# Nanobody variants against an Archaeoglobales molybdopterin dinucleotide-binding domain-containing protein

The target is a molybdopterin dinucleotide-binding domain-containing protein from Archaeoglobales.

Target sequence: MMRFSKFLKVEADIVVARHALVMDETKSKAEPVIFLHPEFAKRSGVNDGDVVEVEANGRIVKLKVKLSDKAPESGGVIPNGIYASYLTNFDGFKRFKANIEVSEGELTSVEELLGKIKS

Starting nanobody, numbered sequentially along the chain: QVQLVESGGGLVQAGGSLRLSCAASGRISNIIIMGWYRQAPGKQRELVAAIIGGDGINYGDFVKGRFTISRGNAKNTVYLQMNSLSVEDTAVYYCAAMQVFEDDDDPPPGYLYLYWGQGTQVTVSS

Structure prediction before any mutation:
Amino acid sequence: MMRFSKFLKVEADIVVARHALVMDETKSKAEPVIFLHPEFAKRSGVNDGDVVEVEANGRIVKLKVKLSDKAPESGGVIPNGIYASYLTNFDGFKRFKANIEVSEGELTSVEELLGKIKS
Amino acid sequence: QVQLVESGGGLVQAGGSLRLSCAASGRISNIIIMGWYRQAPGKQRELVAAIIGGDGINYGDFVKGRFTISRGNAKNTVYLQMNSLSVEDTAVYYCAAMQVFEDDDDPPPGYLYLYWGQGTQVTVSS
Repeated sequence: MMRFSKFLKVEADIVVARHALVMDETKSKAEPVIFLHPEFAKRSGVNDGDVVEVEANGRIVKLKVKLSDKAPESGGVIPNGIYASYLTNFDGFKRFKANIEVSEGELTSVEELLGKIKS
Repeated sequence: QVQLVESGGGLVQAGGSLRLSCAASGRISNIIIMGWYRQAPGKQRELVAAIIGGDGINYGDFVKGRFTISRGNAKNTVYLQMNSLSVEDTAVYYCAAMQVFEDDDDPPPGYLYLYWGQGTQVTVSS
């Protein structure tokens, strides 16, 4: 696919995290957030608070970036929940590779994500 | 691990109402989302309504206040009240459930599982 973009698309190592990086474990199951390692974010041109497209397995969600030095230095952490599971096609992988790119669009809402589930 | 059984489908005239039920059984701990999808002939499956634990209720755009999702007393049952039905609501309605495990639960092969019921036919006649 050809597209004009002023943002760098970067491959990241993603870990699906449980409660260690989130304050409210119940709310984190449906929170559109990705925690990026600060050094990974810096070299990827991603700032705290940015919205990023996260693509894996032909699936895309838009998540808000939070920085955390507890994330892998080669990428980030997505909370265990519906966003991570959608990206892994509900196969439950704890670790996977994803492409990340800054986006000017809006976060993927829970309603939008639920609507993407087709079977 | 989880079985979903729908009931309440059938034939109804336009303008009428139906109430669908879905009961989950088996290993039902950690079910955090239950809801309804529908699929009309020749169309893709689409979201009707879902309940997320304490996070709230979501409806597909076409619902427009006509349908209401609710939870039963035991939290492993959901209902879909469908009012003001039209021919365009004719479809197979599927119950869906999403179950989430953490690392310290019994060792499942993954962290989140998506389950579907067998579906219940809703047919709206004019």

All structures and changes in binding described here are computed predictions, not measurements.

## 1. Phe101Tyr and Glu102Lys

With Phe101Tyr and Glu102Lys in the binder's CDR3, predicted affinity falls below that of the starting design. Originally, the Phe101 backbone and Glu102 both hydrogen-bond to target Asn80, and Glu102 forms a salt bridge with target Lys29. The variant cannot be placed reliably. Charge reversal beside Lys29 may contribute, but neither mutation is tested alone.

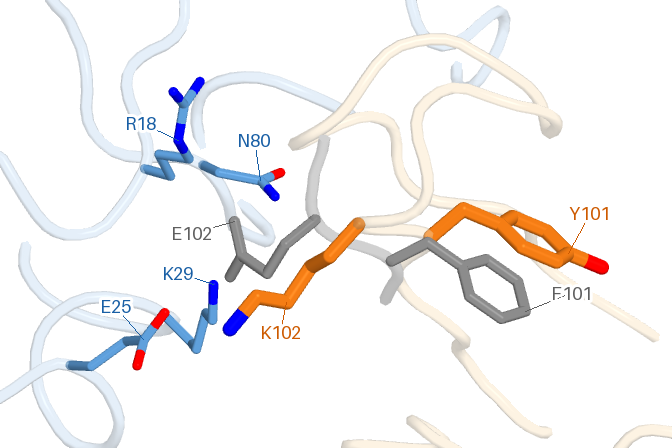
Glu102Lys and Phe101Tyr overlaid on the earlier pose, with old side chains gray, new ones orange, and target Arg18, Glu25, Lys29 and Asn80 blue. Throughout, dashed lines are the polar contacts of just the one model drawn; the discussion ignores those that don't recur across predictions.

## 2. Ala50Asp

The modelled interface deteriorates with Ala50Asp in CDR2. Ala50 only grazes target Leu114, and the aspartate design has no dependable pose. A carboxylate is probably costly to shield from water beside this hydrophobic helix residue.

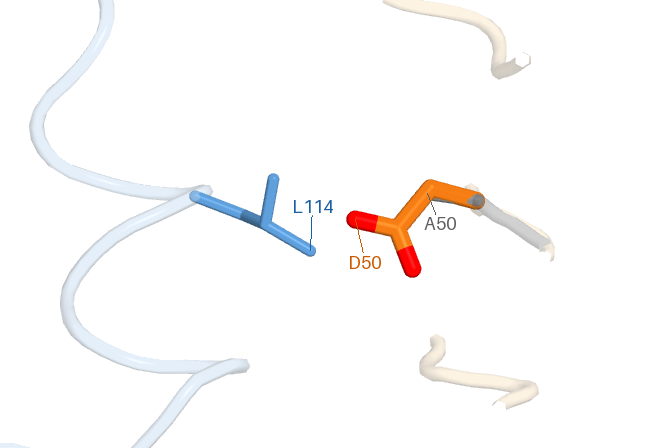
Ala50Asp overlaid on the earlier pose beside target Leu114.

## 3. Phe101Val and Tyr111Trp

Predicted affinity falls when CDR3 takes Phe101Val and Tyr111Trp. In the starting design, Tyr111 rests against target Lys94, while Phe101 bonds to target Asn80 through its backbone. Valine could in principle keep that bond, and with the new arrangement uncertain, the contacts do not identify a cause.

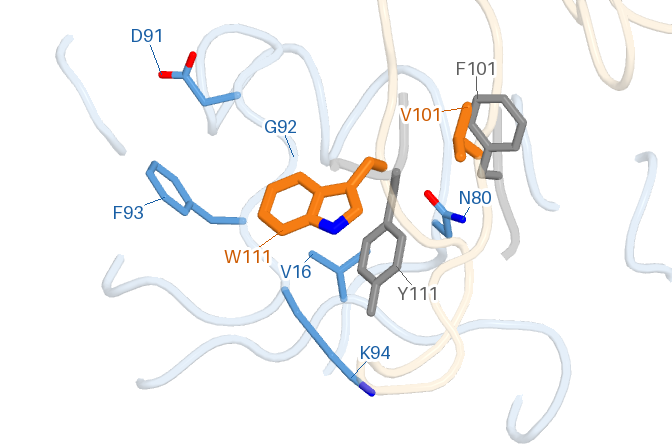
Tyr111Trp and Phe101Val overlaid on the earlier pose near target Val16, Asn80 and Lys94.

## 4. Asp103Ser

With Asp103Ser in CDR3, predicted affinity falls. Asp103 forms a salt bridge with target Lys94, which neutral serine cannot reproduce. Losing that attraction is a plausible cause, although the variant's own contacts are unresolved.

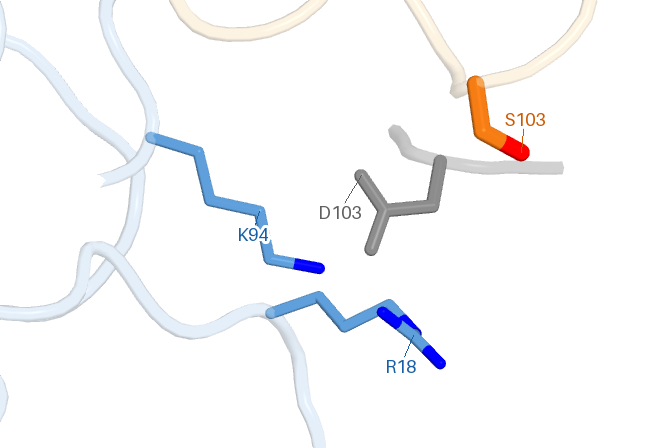
Asp103Ser overlaid on the earlier pose near target Arg18 and Lys94.

## 5. Ile32Phe

The modelled interface improves with Ile32Phe in CDR1, making this the best design so far. Both side chains lie against Lys29 on a target helix. The broader aromatic ring may cover the lysine's hydrocarbon stem more fully.

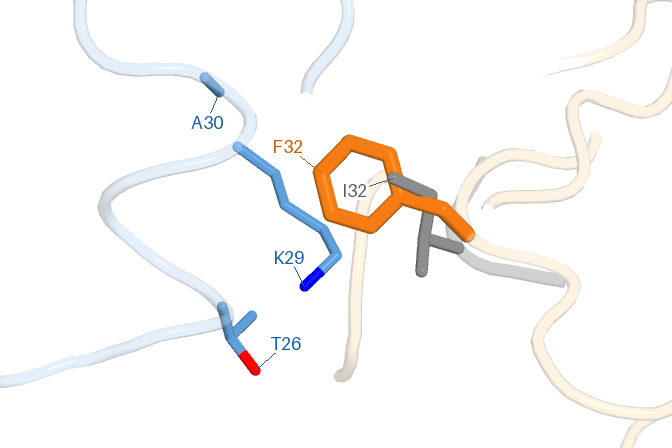
Ile32Phe beside target Thr26, Lys29 and Ala30.

## 6. Glu102Phe

When Glu102Phe is added to the Phe32 design, predicted affinity falls sharply. Here Glu102 lies against target Arg18 and near the like-charged target Glu25. Phenylalanine removes that possible repulsion but yields no reliable pose, suggesting that a nonpolar ring suits this charged patch poorly.

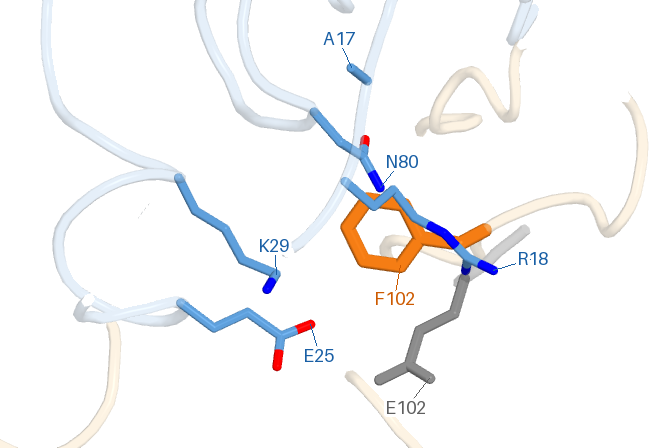
Glu102Phe overlaid on the earlier pose among target Arg18, Glu25, Lys29 and Asn80.

## 7. Glu102Tyr

With Glu102Tyr, the modelled interface deteriorates. Tyrosine keeps the contact with target Arg18 and hydrogen-bonds to target Glu25 and Lys29, while binder Asp104 gains a salt bridge to Arg18. These gains do not explain the decline, though the hydroxyl may be why tyrosine costs less than phenylalanine.

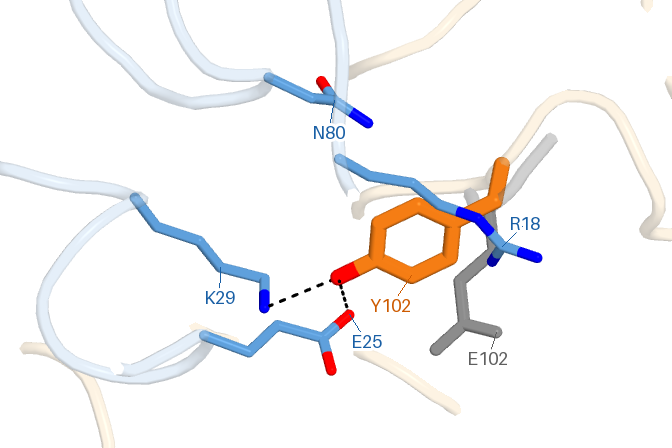
Glu102Tyr among target Arg18, Glu25, Lys29 and Asn80.

## 8. Phe32Leu, Glu102Thr and Leu112Ile

Predicted affinity falls with Phe32Leu, Glu102Thr and Leu112Ile together. Leu32 loses steady contact with target Lys29, Thr102 meets target Glu25 instead of Arg18, and Ile112 in CDR3 adds target Gly81 to its contacts with Ser85 and Phe90. Binder Asp103 trades its salt bridge for a hydrogen bond to target His19, and binder Ile52 and Met98 lose some hydrophobic packing. No single mutation can be held responsible.

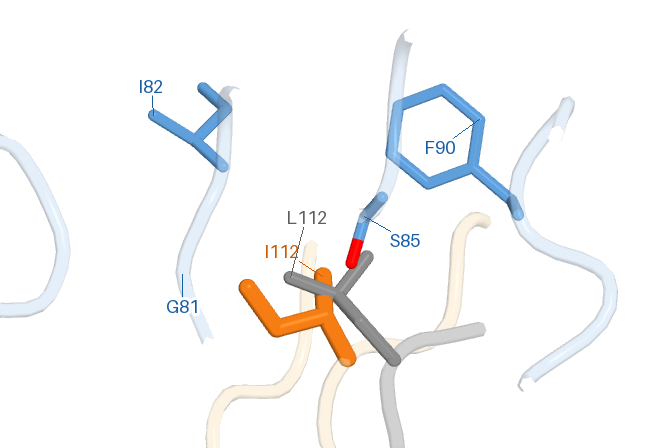
Leu112Ile near target Gly81, Ile82, Ser85 and Phe90.

## 9. Gly110Thr

The modelled interface deteriorates markedly with Gly110Thr in CDR3. Gly110 just brushes target loop residues Asp91 and Gly92, and the variant's position is uncertain. Threonine may crowd that loop or disfavor a backbone shape that glycine allows.

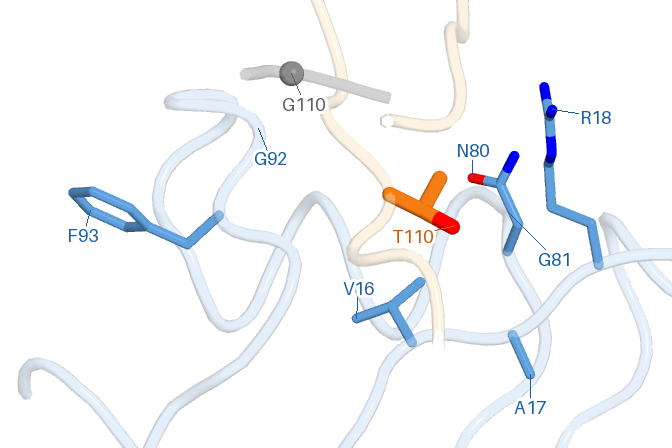
Gly110Thr overlaid on the earlier pose near target Arg18, Asn80, Gly92 and Phe93.

## 10. Glu102Arg, Tyr111Trp and Leu114Thr

With Glu102Arg, Tyr111Trp and Leu114Thr in the binder's CDR3, predicted affinity falls steeply. Beforehand, Glu102 touches target Arg18, Tyr111 touches target Val16, Asn80 and Lys94, and binder Leu114 meets target Phe90. No trustworthy complex emerges afterwards. Positive charge beside Arg18 and poorer hydrophobic cover for Phe90 are both possible causes.

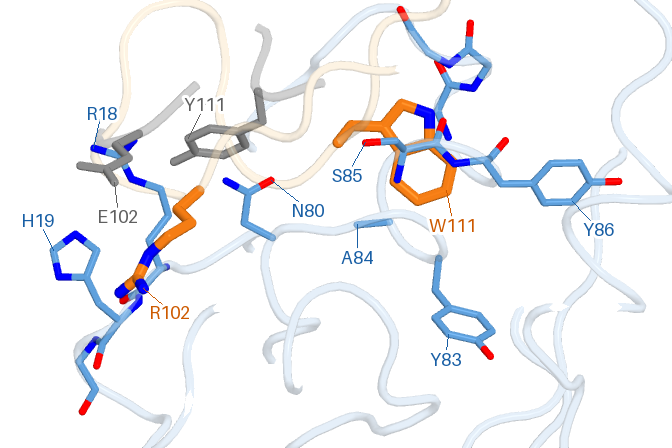
Tyr111Trp and Glu102Arg overlaid on the earlier pose, with target Arg18, His19, Ser85 and Phe90.

## 11. Ile52Leu and Asp106Glu

Predicted affinity rises with Ile52Leu in CDR2 and Asp106Glu in CDR3, and both join Phe32 in the best design so far. Leu52 keeps contact with target Val110 but not target Leu114, while neither acid at position 106 has a steady partner. Binder Met98 gains target Phe90 and binder Tyr113 gains target Gly92, but binder Tyr111 and Leu112 lose contacts. This mixed exchange does not clearly explain the gain.

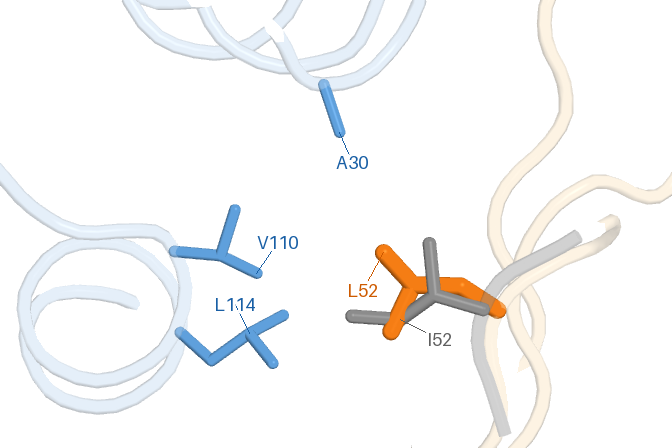
Ile52Leu near target Ala30, Val110 and Leu114.

## 12. Ile33Asp, Asn58Gly and Val100Leu

With Ile33Asp, Asn58Gly and Val100Leu, one in each CDR, the modelled interface deteriorates severely. In the best design so far, Ile33 touches target Ile82 and Leu114, Asn58 touches target Glu111 and Leu114, and Val100 meets target Lys29, Asn80 and Gly81. The new contacts cannot be assigned with confidence. As in design 2, an aspartate near target Leu114 is a likely liability, though its effect is not isolated here.

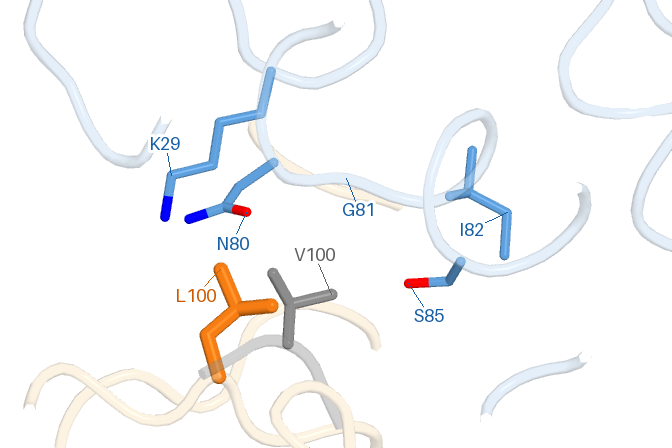
Val100Leu near target Lys29, Asn80, Gly81 and Ile82.

## 13. Phe32Ile, Asn58Lys and Tyr113Lys

Predicted affinity falls a long way with Phe32Ile, Asn58Lys and Tyr113Lys. The binder shifts, and its residues 32 and 100 both lose target Lys29. Lys58 keeps target Glu111 but loses target Leu114, while Lys113 in CDR3 gives up the tyrosine's contacts with target Phe90 and Gly92. Any attraction between Lys58 and Glu111 appears too weak to offset the lost packing.

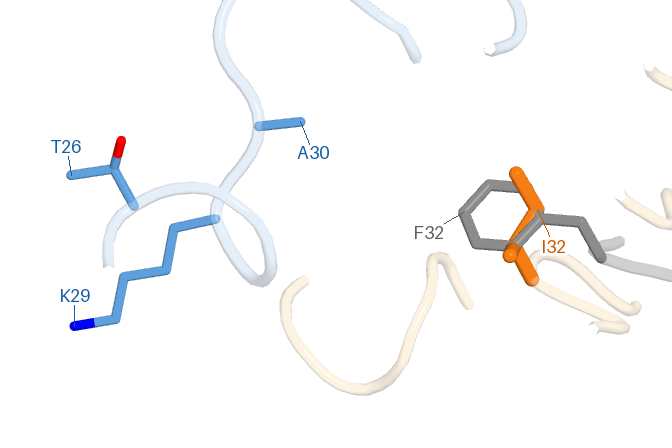
Phe32Ile with target Thr26, Lys29 and Ala30.

## 14. Asn58Lys, Val100Ile and Glu102Leu

When Asn58Lys accompanies Val100Ile and Glu102Leu, the modelled interface deteriorates greatly. In the best design so far, Glu102 forms salt bridges with target Arg18 and Lys29, which leucine cannot make. Packing by binder residues 58 and 100 may also suffer, but the pose is too uncertain to tell.

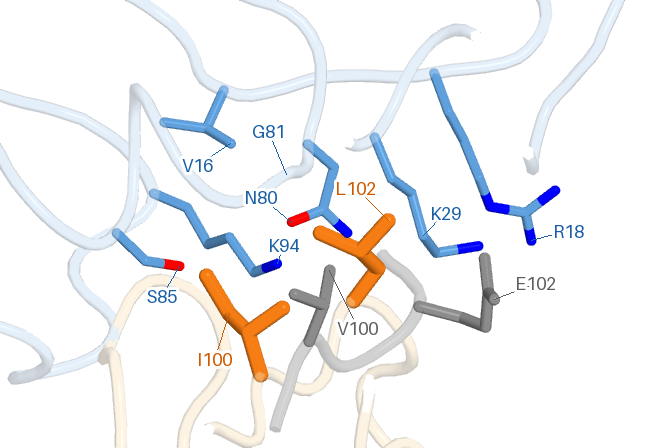
Glu102Leu and Val100Ile overlaid on the earlier pose near target Arg18, Lys29, Asn80 and Gly81.

## 15. Phe32Val

With Phe32Val alone, predicted affinity falls sharply. The ring that rests on target Lys29 is removed, and no convincing pose remains. Valine is probably too short to cover the lysine, consistent with the poorer designs carrying isoleucine or leucine here.

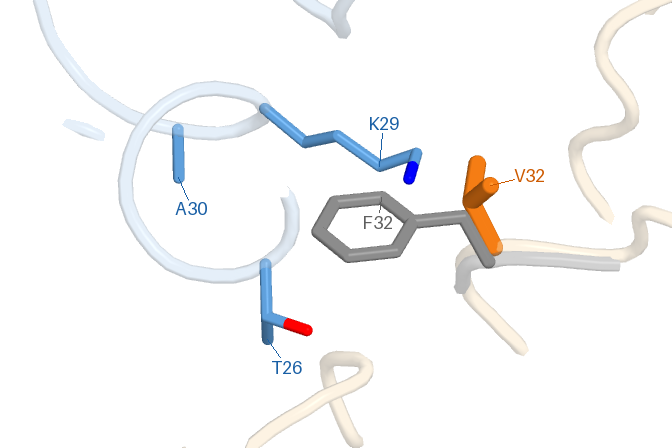
Phe32Val overlaid on the earlier pose beside target Thr26, Lys29 and Ala30.

## 16. Leu52Ile, Asn58Thr and Met98Ile

The modelled interface improves with Leu52Ile, Asn58Thr and Met98Ile, and all three are kept. The restored Ile52 reaches target Glu111 and Leu114 as well as Val110. Thr58 retains only target Glu111, and Ile98 in CDR3 holds target Ile82 and Phe90 while releasing target Leu114 and Ile117. In the binder's framework, Gln44 gains target Lys118 and Leu47 gains target Gly115. The combination may seat the binder better along the target's last helix, but individual contributions are unknown.

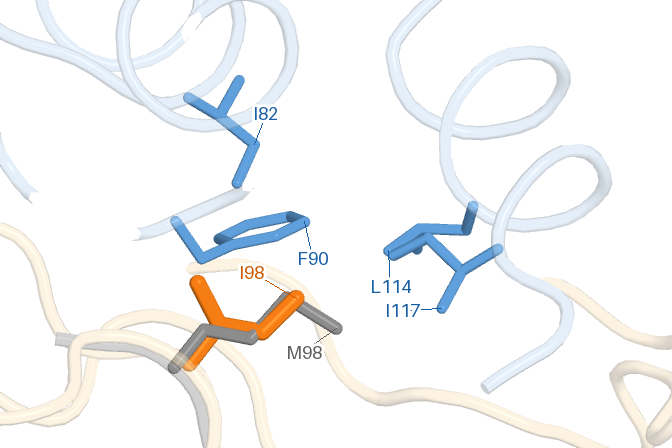
Met98Ile among target Ile82, Phe90, Leu114 and Ile117.

## The final design and what the target favors

Design 16 is the best overall, with predicted affinity far above that of the start and a confidently modelled interface. It carries Ile32Phe, Asn58Thr, Met98Ile and Asp106Glu.

Final sequence: QVQLVESGGGLVQAGGSLRLSCAASGRISNIFIMGWYRQAPGKQRELVAAIIGGDGITYGDFVKGRFTISRGNAKNTVYLQMNSLSVEDTAVYYCAAIQVFEDDDEPPPGYLYLYWGQGTQVTVSS

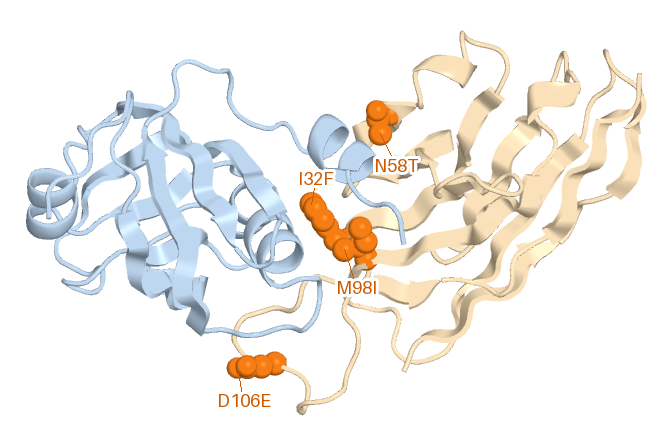
The final complex, with the target pale blue, the binder pale orange and side chains that differ from the start as orange spheres.

The predictions favor hydrophobic cover for target Val110, Leu114 and Ile117, supplied by binder Ile33, Leu47, Ile52, Trp116 and Tyr37, which also hydrogen-bonds to the backbone of target Leu114. Binder Ile98, Tyr113 and Leu114 extend nonpolar packing onto target Phe90. Phenylalanine at binder position 32, against target Lys29 and Ala30, is the only gain isolated by a single mutation. Thr58, Ile98 and Glu106 are supported only in combinations.

In the binder's CDR3, the predictions favor glutamate at 102 near target Lys29, despite the neighboring target Glu25, along with aspartate at 103 and glycine at 110. Phe101 retains its backbone bond to target Asn80. They disfavor smaller aliphatic residues at binder position 32, aromatic rings at 102 and aspartate beside target Leu114. Lysine at binder position 58 or 113 also appears unfavorable, although that evidence comes only from combined mutations.